Nanobody substitutions against a DUF2293 domain

The target is a DUF2293 domain-containing protein from Lentisphaerota.

Target sequence: MTMKKPAATPETIAVIDRENGLWYQGKTVTPPAGWKFLPSGDAALTRRVKLAGPHWVVNTFYRNKLSAIGLWAPADIIAAEKTRRKQELASPEYQKRLAASRRQRDKKQARYADEFRAAVLAFLDFAPKWSAVAERLADAVTEHAVPVGSGTVARTERISIEERAEAAVIAWMRHQTSNYDKMSVAHISGERRRVRHEINLESRFVLKEYRRGWDVDQRSCPLAKALRRFDREKDRQSD

Starting nanobody, numbered sequentially along the chain: QVQLQESGGGLVQPGGSLRLSCAASGTIYLSNAVGWYRQAPGKERELVASIFRFFGTNYAESVEGRFTISRDNVKNTLYLQMNSLKPEDTAMYYCRDYLSESWGQGTQVTVSS

The predicted pose of the binder on its target:
Amino acid sequence: MTMKKPAATPETIAVIDRENGLWYQGKTVTPPAGWKFLPSGDAALTRRVKLAGPHWVVNTFYRNKLSAIGLWAPADIIAAEKTRRKQELASPEYQKRLAASRRQRDKKQARYADEFRAAVLAFLDFAPKWSAVAERLADAVTEHAVPVGSGTVARTERISIEERAEAAVIAWMRHQTSNYDKMSVAHISGERRRVRHEINLESRFVLKEYRRGWDVDQRSCPLAKALRRFDREKDRQSD
Amino acid sequence: QVQLQESGGGLVQPGGSLRLSCAASGTIYLSNAVGWYRQAPGKERELVASIFRFFGTNYAESVEGRFTISRDNVKNTLYLQMNSLKPEDTAMYYCRDYLSESWGQGTQVTVSS
Repeated sequence: MTMKKPAATPETIAVIDRENGLWYQGKTVTPPAGWKFLPSGDAALTRRVKLAGPHWVVNTFYRNKLSAIGLWAPADIIAAEKTRRKQELASPEYQKRLAASRRQRDKKQARYADEFRAAVLAFLDFAPKWSAVAERLADAVTEHAVPVGSGTVARTERISIEERAEAAVIAWMRHQTSNYDKMSVAHISGERRRVRHEINLESRFVLKEYRRGWDVDQRSCPLAKALRRFDREKDRQSD
Repeated sequence: QVQLQESGGGLVQPGGSLRLSCAASGTIYLSNAVGWYRQAPGKERELVASIFRFFGTNYAESVEGRFTISRDNVKNTLYLQMNSLKPEDTAMYYCRDYLSESWGQGTQVTVSS
């Protein structure tokens, strides 16, 4: 039986960066000759280098988790992919595609905001005489719940848009129509939830008045007061 | 099951006063959200005044400064003090518990010159 040869380090591995070197399977390792370190920061470049050949992913511990800080790969592969990436980023065709992608994302968010606003109006179901109040409330709720231009992309949710719209209206009313934010609530578990639930019920009672089409005094109505406060706060921010 | 009973209506001259009462029957208290409504002949039912625990007391503009809503939790009773009554206040007055969605039978208030 010939002596067992030491196992060669595989061409593509993950290593841990420590003070005393790169570690793989309990021992220090050295990158192959002709390899260079590519720091993380450009996800597209990093991915292309990984796909183009052998590489070592370099991890470190950060907040008790492994985080990738870069990779080792053949220097010629890194150089080639950097050059291709630089040419790609500079091309008019790529810049057009990037701008189109941004426009599409913004358009999708705006369409969702329109759909959400329509769901709010459907939930409100105010009598026609109160349609101006409904429109103002729908604008205020949608602006808060679906900020357009934030870079956020609409995602599939476990609950329907109708349920999200209802929840958004009730939450808006709770925070705008009561002194909930100023209330001193006992530190007993459940008391804050109980108070929140009761405020939500009172919000629903107020909304029902507008649905019935009965006269609602706009000076004393909690909703009307909240809308005036909201409008004053927006005016101050724009000044 | 909450049953509501209004009382205290009647005939009064303009400028007069009345006090309406609404009592809940059975073993269930009035909720924290209660109010008074009225309906004149040929008109829609309208809110007169309401008490919410967190949203406070609200009055229709037509009655503000003349009517006072109050409650007595010991007696489990809702009140409407009506001062400086006008012919326009003539209506059937109803008590409402918002949580149970209950109405009373109503009590007639007639203000005639």

All structures and binding outcomes here are computed predictions, not laboratory measurements.

Problem: Evaluate Phe52→Asn with Arg96→Leu: is the predicted binding better, worse or equivalent?

Solution: Worse, so the starting design remains the parent. The binder's Phe52, in CDR2, lies against the target's helical Glu202, Phe205 and Val206, while Arg96, in CDR3, sits near the like-charged target Arg212. The variant cannot be placed reliably. Losing the ring may outweigh any relief of repulsion, but this step cannot separate the two.

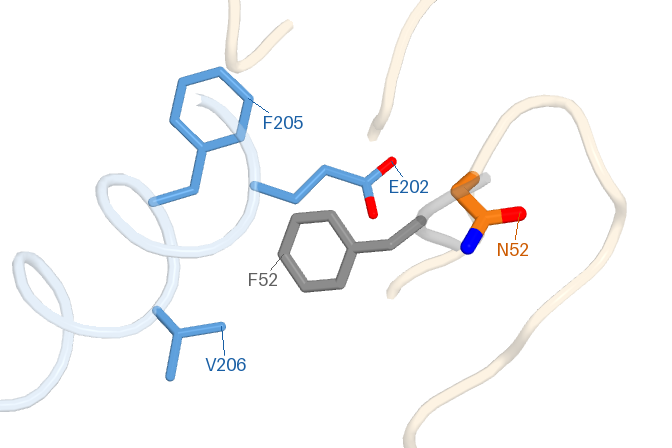
Phe52→Asn overlaid on the parent's pose by target Glu202, Phe205 and Val206, with the old side chain gray, the new one orange and target residues blue. Here and below, any dashes link polar atoms that lie close in one sampled model; the discussion ignores those that don't recur across predictions.

Problem: Is predicted binding lost with Arg53→Gly?

Solution: Yes, it declines, and the parent stays. This CDR2 arginine forms a salt bridge with target Glu198 and a backbone hydrogen bond to Glu202, though it is also near the positive Arg194. With glycine, the binding mode is uncertain. Removing the charge and loosening the loop could both contribute.

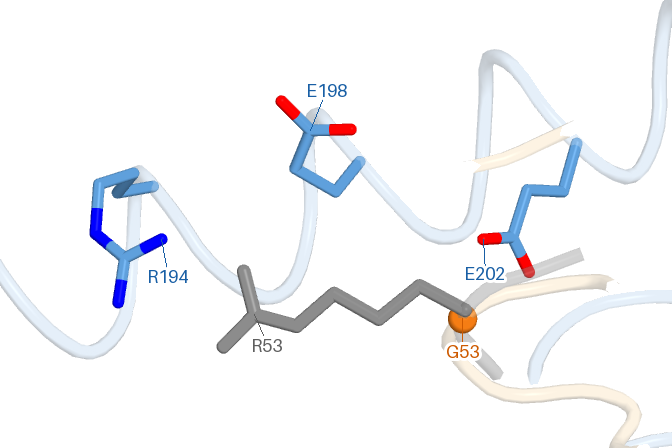
Arg53→Gly with target Arg194, Glu198 and Glu202.

Problem: Is the Leu99→Phe variant predicted to bind more strongly or more weakly than the parent?

Solution: More weakly, so it is dropped. Leu99, in CDR3, only grazes target Leu201 and Phe205, yet the variant has no dependable placement. Such light contact explains little, although a rigid ring may be hard to fit here.

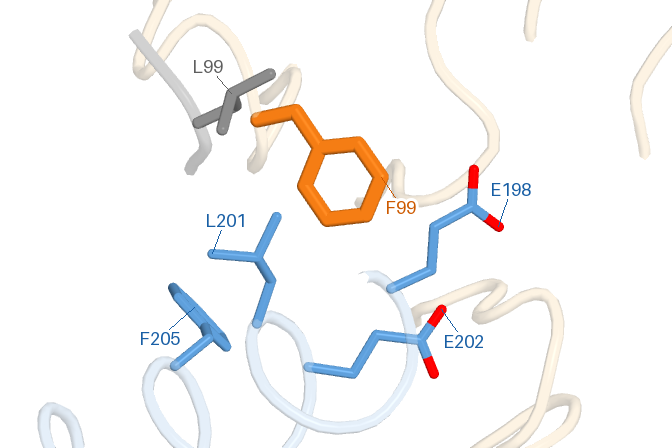
Leu99→Phe with target Glu198, Leu201, Glu202 and Phe205.

Problem: Is the Phe54→Met variant predicted to be worse at binding than the parent?

Solution: Yes, it is worse, and Phe54 stays. This CDR2 ring nestles among target Met183, Val195, Glu198, Ile199 and Glu202, and its backbone hydrogen-bonds to Glu202. Methionine is also hydrophobic, but leaves the pose in doubt, suggesting that the ring's flat, rigid shape matters.

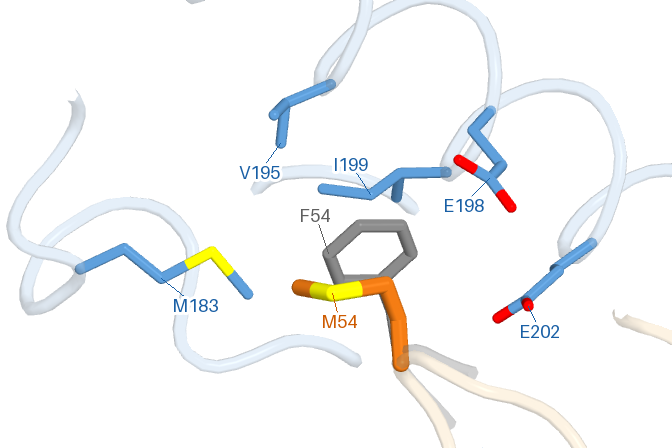
Phe54→Met overlaid on the parent's pose, with target Met183, Val195, Glu198, Ile199 and Glu202.

Problem: Is Phe55→Asn expected to increase affinity for the target?

Solution: No, a decrease is expected, and the parent is unchanged. Phe55, in CDR2, rests on target Thr177, Ile199, Glu202, Ser203, Val206 and Pro222, with another backbone hydrogen bond to Glu202. No clear binding mode emerges with asparagine, whose polar amide probably suits this largely nonpolar patch poorly.

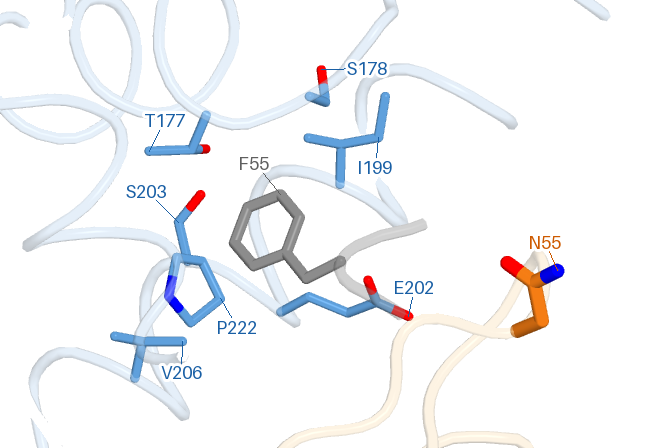
Phe55→Asn overlaid on the parent's pose, with target residues including Thr177, Ile199, Val206 and Pro222.

Problem: Evaluate Phe52→Glu with Phe54→Tyr: is the predicted binding better, worse or equivalent?

Solution: Worse, and neither is kept. Both parent rings press on the target helix around Glu202, and the variant's position is unresolved. Glu52 would bring a negative charge near that glutamate, while Tyr54 would add a hydroxyl near target Met183, Val195 and Ile199. Either could be responsible.

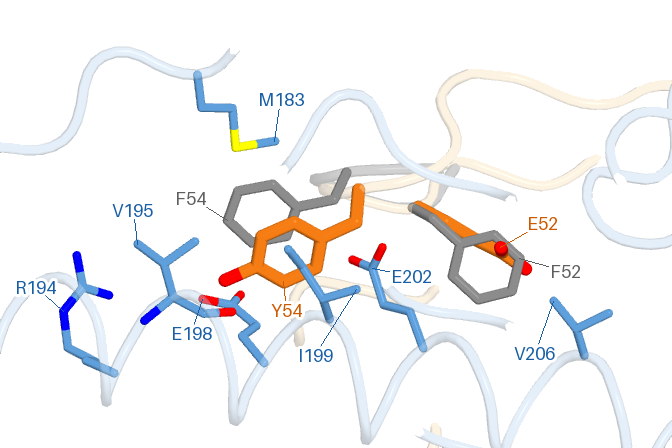
Phe52→Glu and Phe54→Tyr overlaid on the parent's pose, with target residues including Met183, Ile199, Glu202 and Val206.

Problem: Is predicted binding lost with Thr57→Ile and Leu99→Arg?

Solution: No, it improves, and this variant becomes the parent. Position 57, in CDR2, has no consistent target contact before or after, and Arg99 brushes target Leu201 and Phe205 as leucine did. Elsewhere, the binder's Glu44 gains a salt bridge with target Lys129. The local contacts do not explain the gain, and neither substitution can be credited alone.

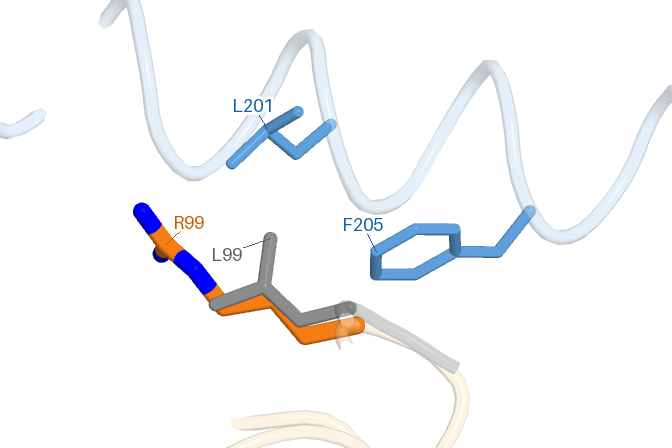
Leu99→Arg with target Leu201 and Phe205.

Problem: Is the variant with Phe52→Leu and Arg99→Phe predicted to bind more strongly or more weakly than the parent?

Solution: Much more weakly, so both are discarded, and the modelled pose is unreliable. Leucine offers less surface than Phe52 to target Glu202, Phe205 and Val206. However, phenylalanine at 99, beside target Leu201 and Phe205, has already fared poorly alone, so the cause is ambiguous.

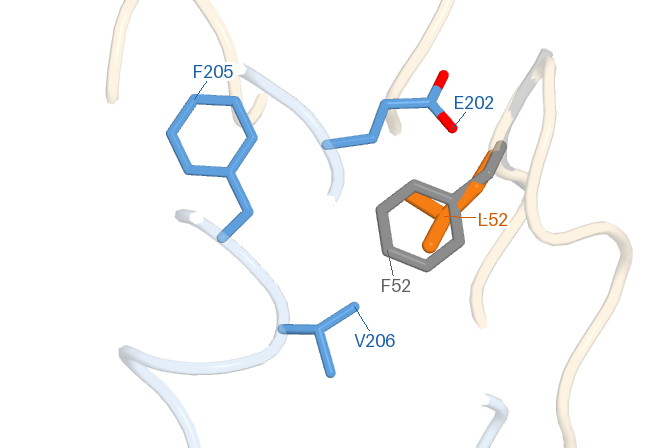
Phe52→Leu with target Glu202, Phe205 and Val206.

Problem: Is the variant with Phe54→Glu and Asn58→Tyr predicted to be worse at binding than the parent?

Solution: Yes, it is worse, and it is set aside. In the parent, Asn58 of CDR2 touches target Pro222 and hydrogen-bonds to Lys225. The variant adopts a different pose, in which Tyr58 lies against and hydrogen-bonds to target Lys82, and Glu54 has no lasting contact. A carboxylate plausibly cannot replace the ring between target Glu198 and Glu202, though the tyrosine may share the blame.

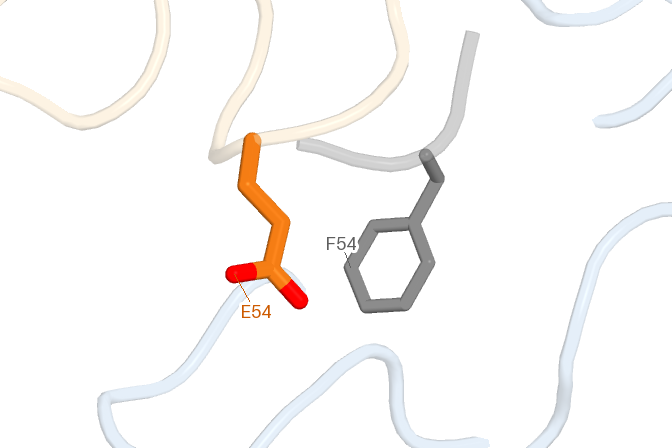
Phe54→Glu, with the parent overlaid on the new pose and no target residue near enough to draw.

Problem: Is Ala33→Ser expected to increase affinity for the target?

Solution: Yes, an increase is expected, and Ser33 joins the parent. This CDR1 residue sits against target Phe205 both before and after. Serine stays small while adding a hydroxyl, but no new hydrogen bond to the target appears, so the contacts leave the gain unexplained.

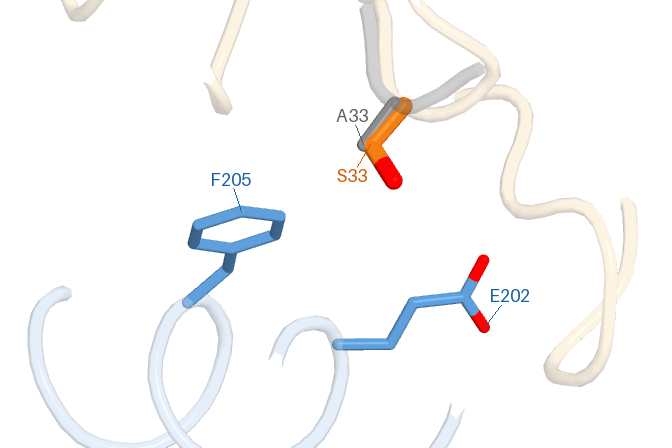
Ala33→Ser with target Glu202 and Phe205.

Problem: Evaluate Phe55→Ile: is the predicted binding better, worse or equivalent?

Solution: Better, and Ile55 is carried forward. It keeps the packing against target Thr177, Glu202 and Pro222 and the backbone hydrogen bond to Glu202, while giving up Ile199, Ser203 and Val206. Taken with the asparagine result, this suggests that the site needs a nonpolar side chain, and that a compact one fits better than a ring.

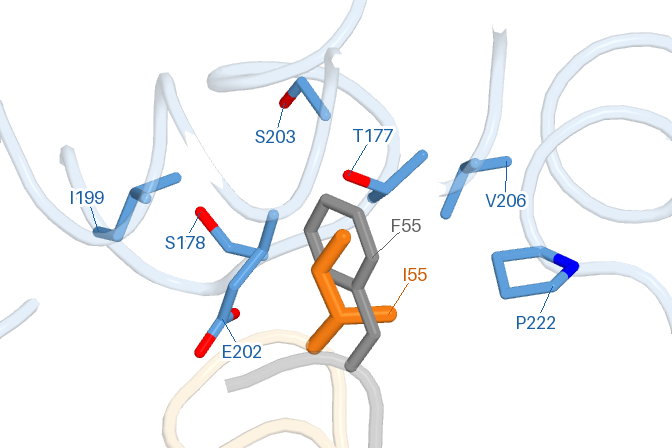
Phe55→Ile with target residues including Thr177, Glu202 and Pro222.

Problem: Is predicted binding lost with Phe54→Pro and Tyr59→Ala?

Solution: Yes, it declines sharply, and the parent stands. The variant finds no convincing placement. Proline removes the ring from the target's Met183, Val195 and Ile199 patch and lacks a backbone NH, which may cost the hydrogen bond to Glu202. Tyr59, in CDR2, bonds to target Ser220 through its backbone, which alanine could in principle still do. Their separate effects are unknown.

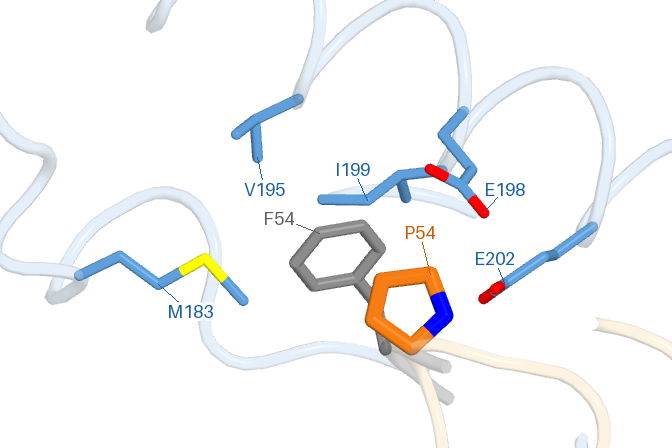
Phe54→Pro overlaid on the parent's pose, with target Met183, Val195, Glu198, Ile199 and Glu202.

Problem: Is the variant with Phe52→Ile and Arg99→Tyr predicted to bind more strongly or more weakly than the parent?

Solution: Much more weakly, and neither is adopted. Its position on the target is uncertain. Isoleucine may not cover target Glu202, Phe205 and Val206 as Phe52 does, while tyrosine again puts a ring where Arg99 skims target Leu201 and Phe205. Both could hurt.

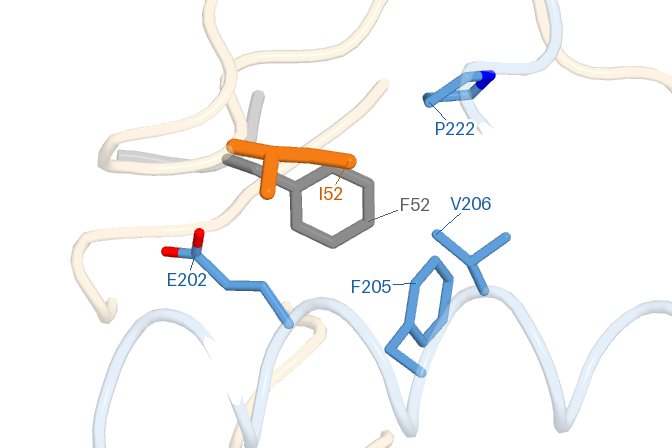
Phe52→Ile with target Glu202, Phe205, Val206 and Pro222.

Problem: Is the Phe52→Arg variant predicted to be worse at binding than the parent?

Solution: Yes, far worse, so Phe52 remains. Arginine might seem a partner for target Glu202, but no trustworthy pose results. Because position 52 changes alone here, this step directly supports the inference that ring packing against target Phe205 and Val206 is worth more than a complementary charge.

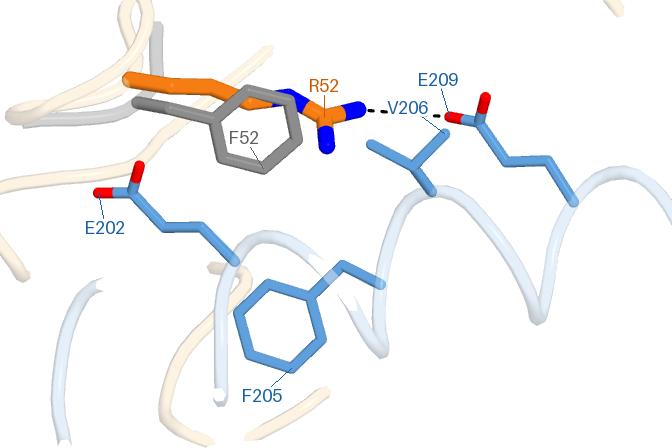
Phe52→Arg with target Glu202, Phe205, Val206 and Glu209.

Problem: Is Asn58→Met with Tyr98→His expected to increase affinity for the target?

Solution: Yes, an increase is expected, and both enter the parent. The pose shifts. Where Asn58 met target Pro222 and Lys225, Met58 lies among Val206, Glu209, Tyr210, Val216 and Cys221, a mostly nonpolar setting that should suit its flexible chain. His98, in CDR3, keeps tyrosine's contact with target Phe205.

Elsewhere, the binder's Leu47 meets target Trp214, Ile55 reaches Ser203, and Tyr59 forms a backbone-to-backbone hydrogen bond with Asp217. The binder's Glu44 loses its links to target Lys129, Trp214 and Asp215. Met58 is a plausible source of the gain, but is never tested alone.

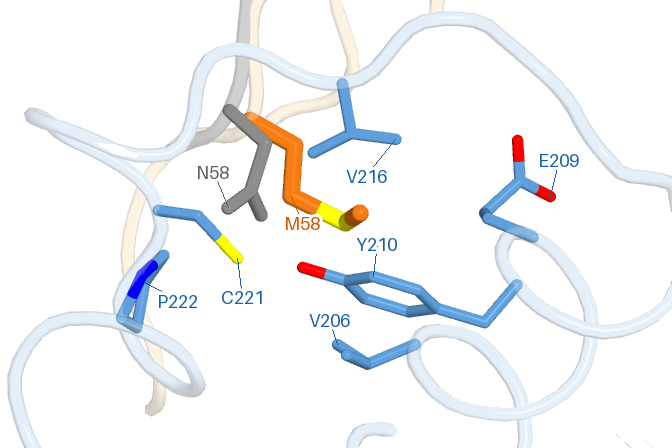
Asn58→Met, with the parent overlaid on the new pose, among target residues including Val206, Tyr210, Val216 and Cys221.

Problem: Evaluate Gly56→Phe: is the predicted binding better, worse or equivalent?

Solution: Far worse, so Gly56 is retained. This CDR2 glycine makes only glancing contact with target Pro222, and with phenylalanine the binder has no well-defined placement. The ring may lack room, or the loop may need a backbone shape that glycine adopts most easily.

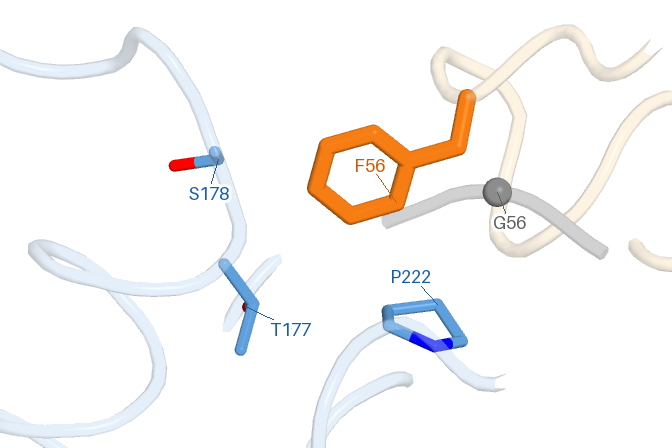
Gly56→Phe with target Thr177, Ser178 and Pro222.

The best design overall carries Ala33→Ser, Phe55→Ile, Thr57→Ile, Asn58→Met, Tyr98→His and Leu99→Arg. It is predicted to bind far better than the starting design, and its interface is modelled with confidence.

Final sequence: QVQLQESGGGLVQPGGSLRLSCAASGTIYLSNSVGWYRQAPGKERELVASIFRFIGIMYAESVEGRFTISRDNVKNTLYLQMNSLKPEDTAMYYCRDHRSESWGQGTQVTVSS

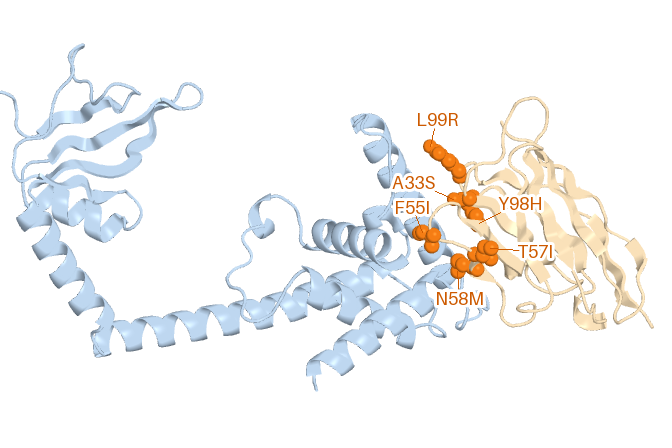
The final complex, with the target pale blue, the binder pale orange and the substituted side chains as orange spheres.

Against this target, the predictions favor a hydrophobic CDR2 laid along the helix that runs through Val195 to Tyr210. They favor phenylalanine at binder position 52, over target Phe205 and Val206, and at 54, against Met183, Val195 and Ile199. Position 55 does best with the compact, nonpolar isoleucine, and the backbones of 53 to 55 hydrogen-bond to target Glu202. Arg53 and Gly56 are worth keeping, and methionine at 58 appears to suit the patch around target Tyr210 and Val216.

Around this core, the favored design sets a small Ser33 and an aromatic His98 against target Phe205. In the final model it is Arg99, rather than Arg53, that forms the salt bridge with target Glu198. The framework contributes too: the binder's Tyr37 hydrogen-bonds to target Glu209, and both Tyr37 and Leu47 lean on Trp214.

The predictions disfavor replacing the phenylalanine at 52 or 54, putting a polar amide at 55, stripping the side chain from 53, and adding an aromatic ring at 56 or 99.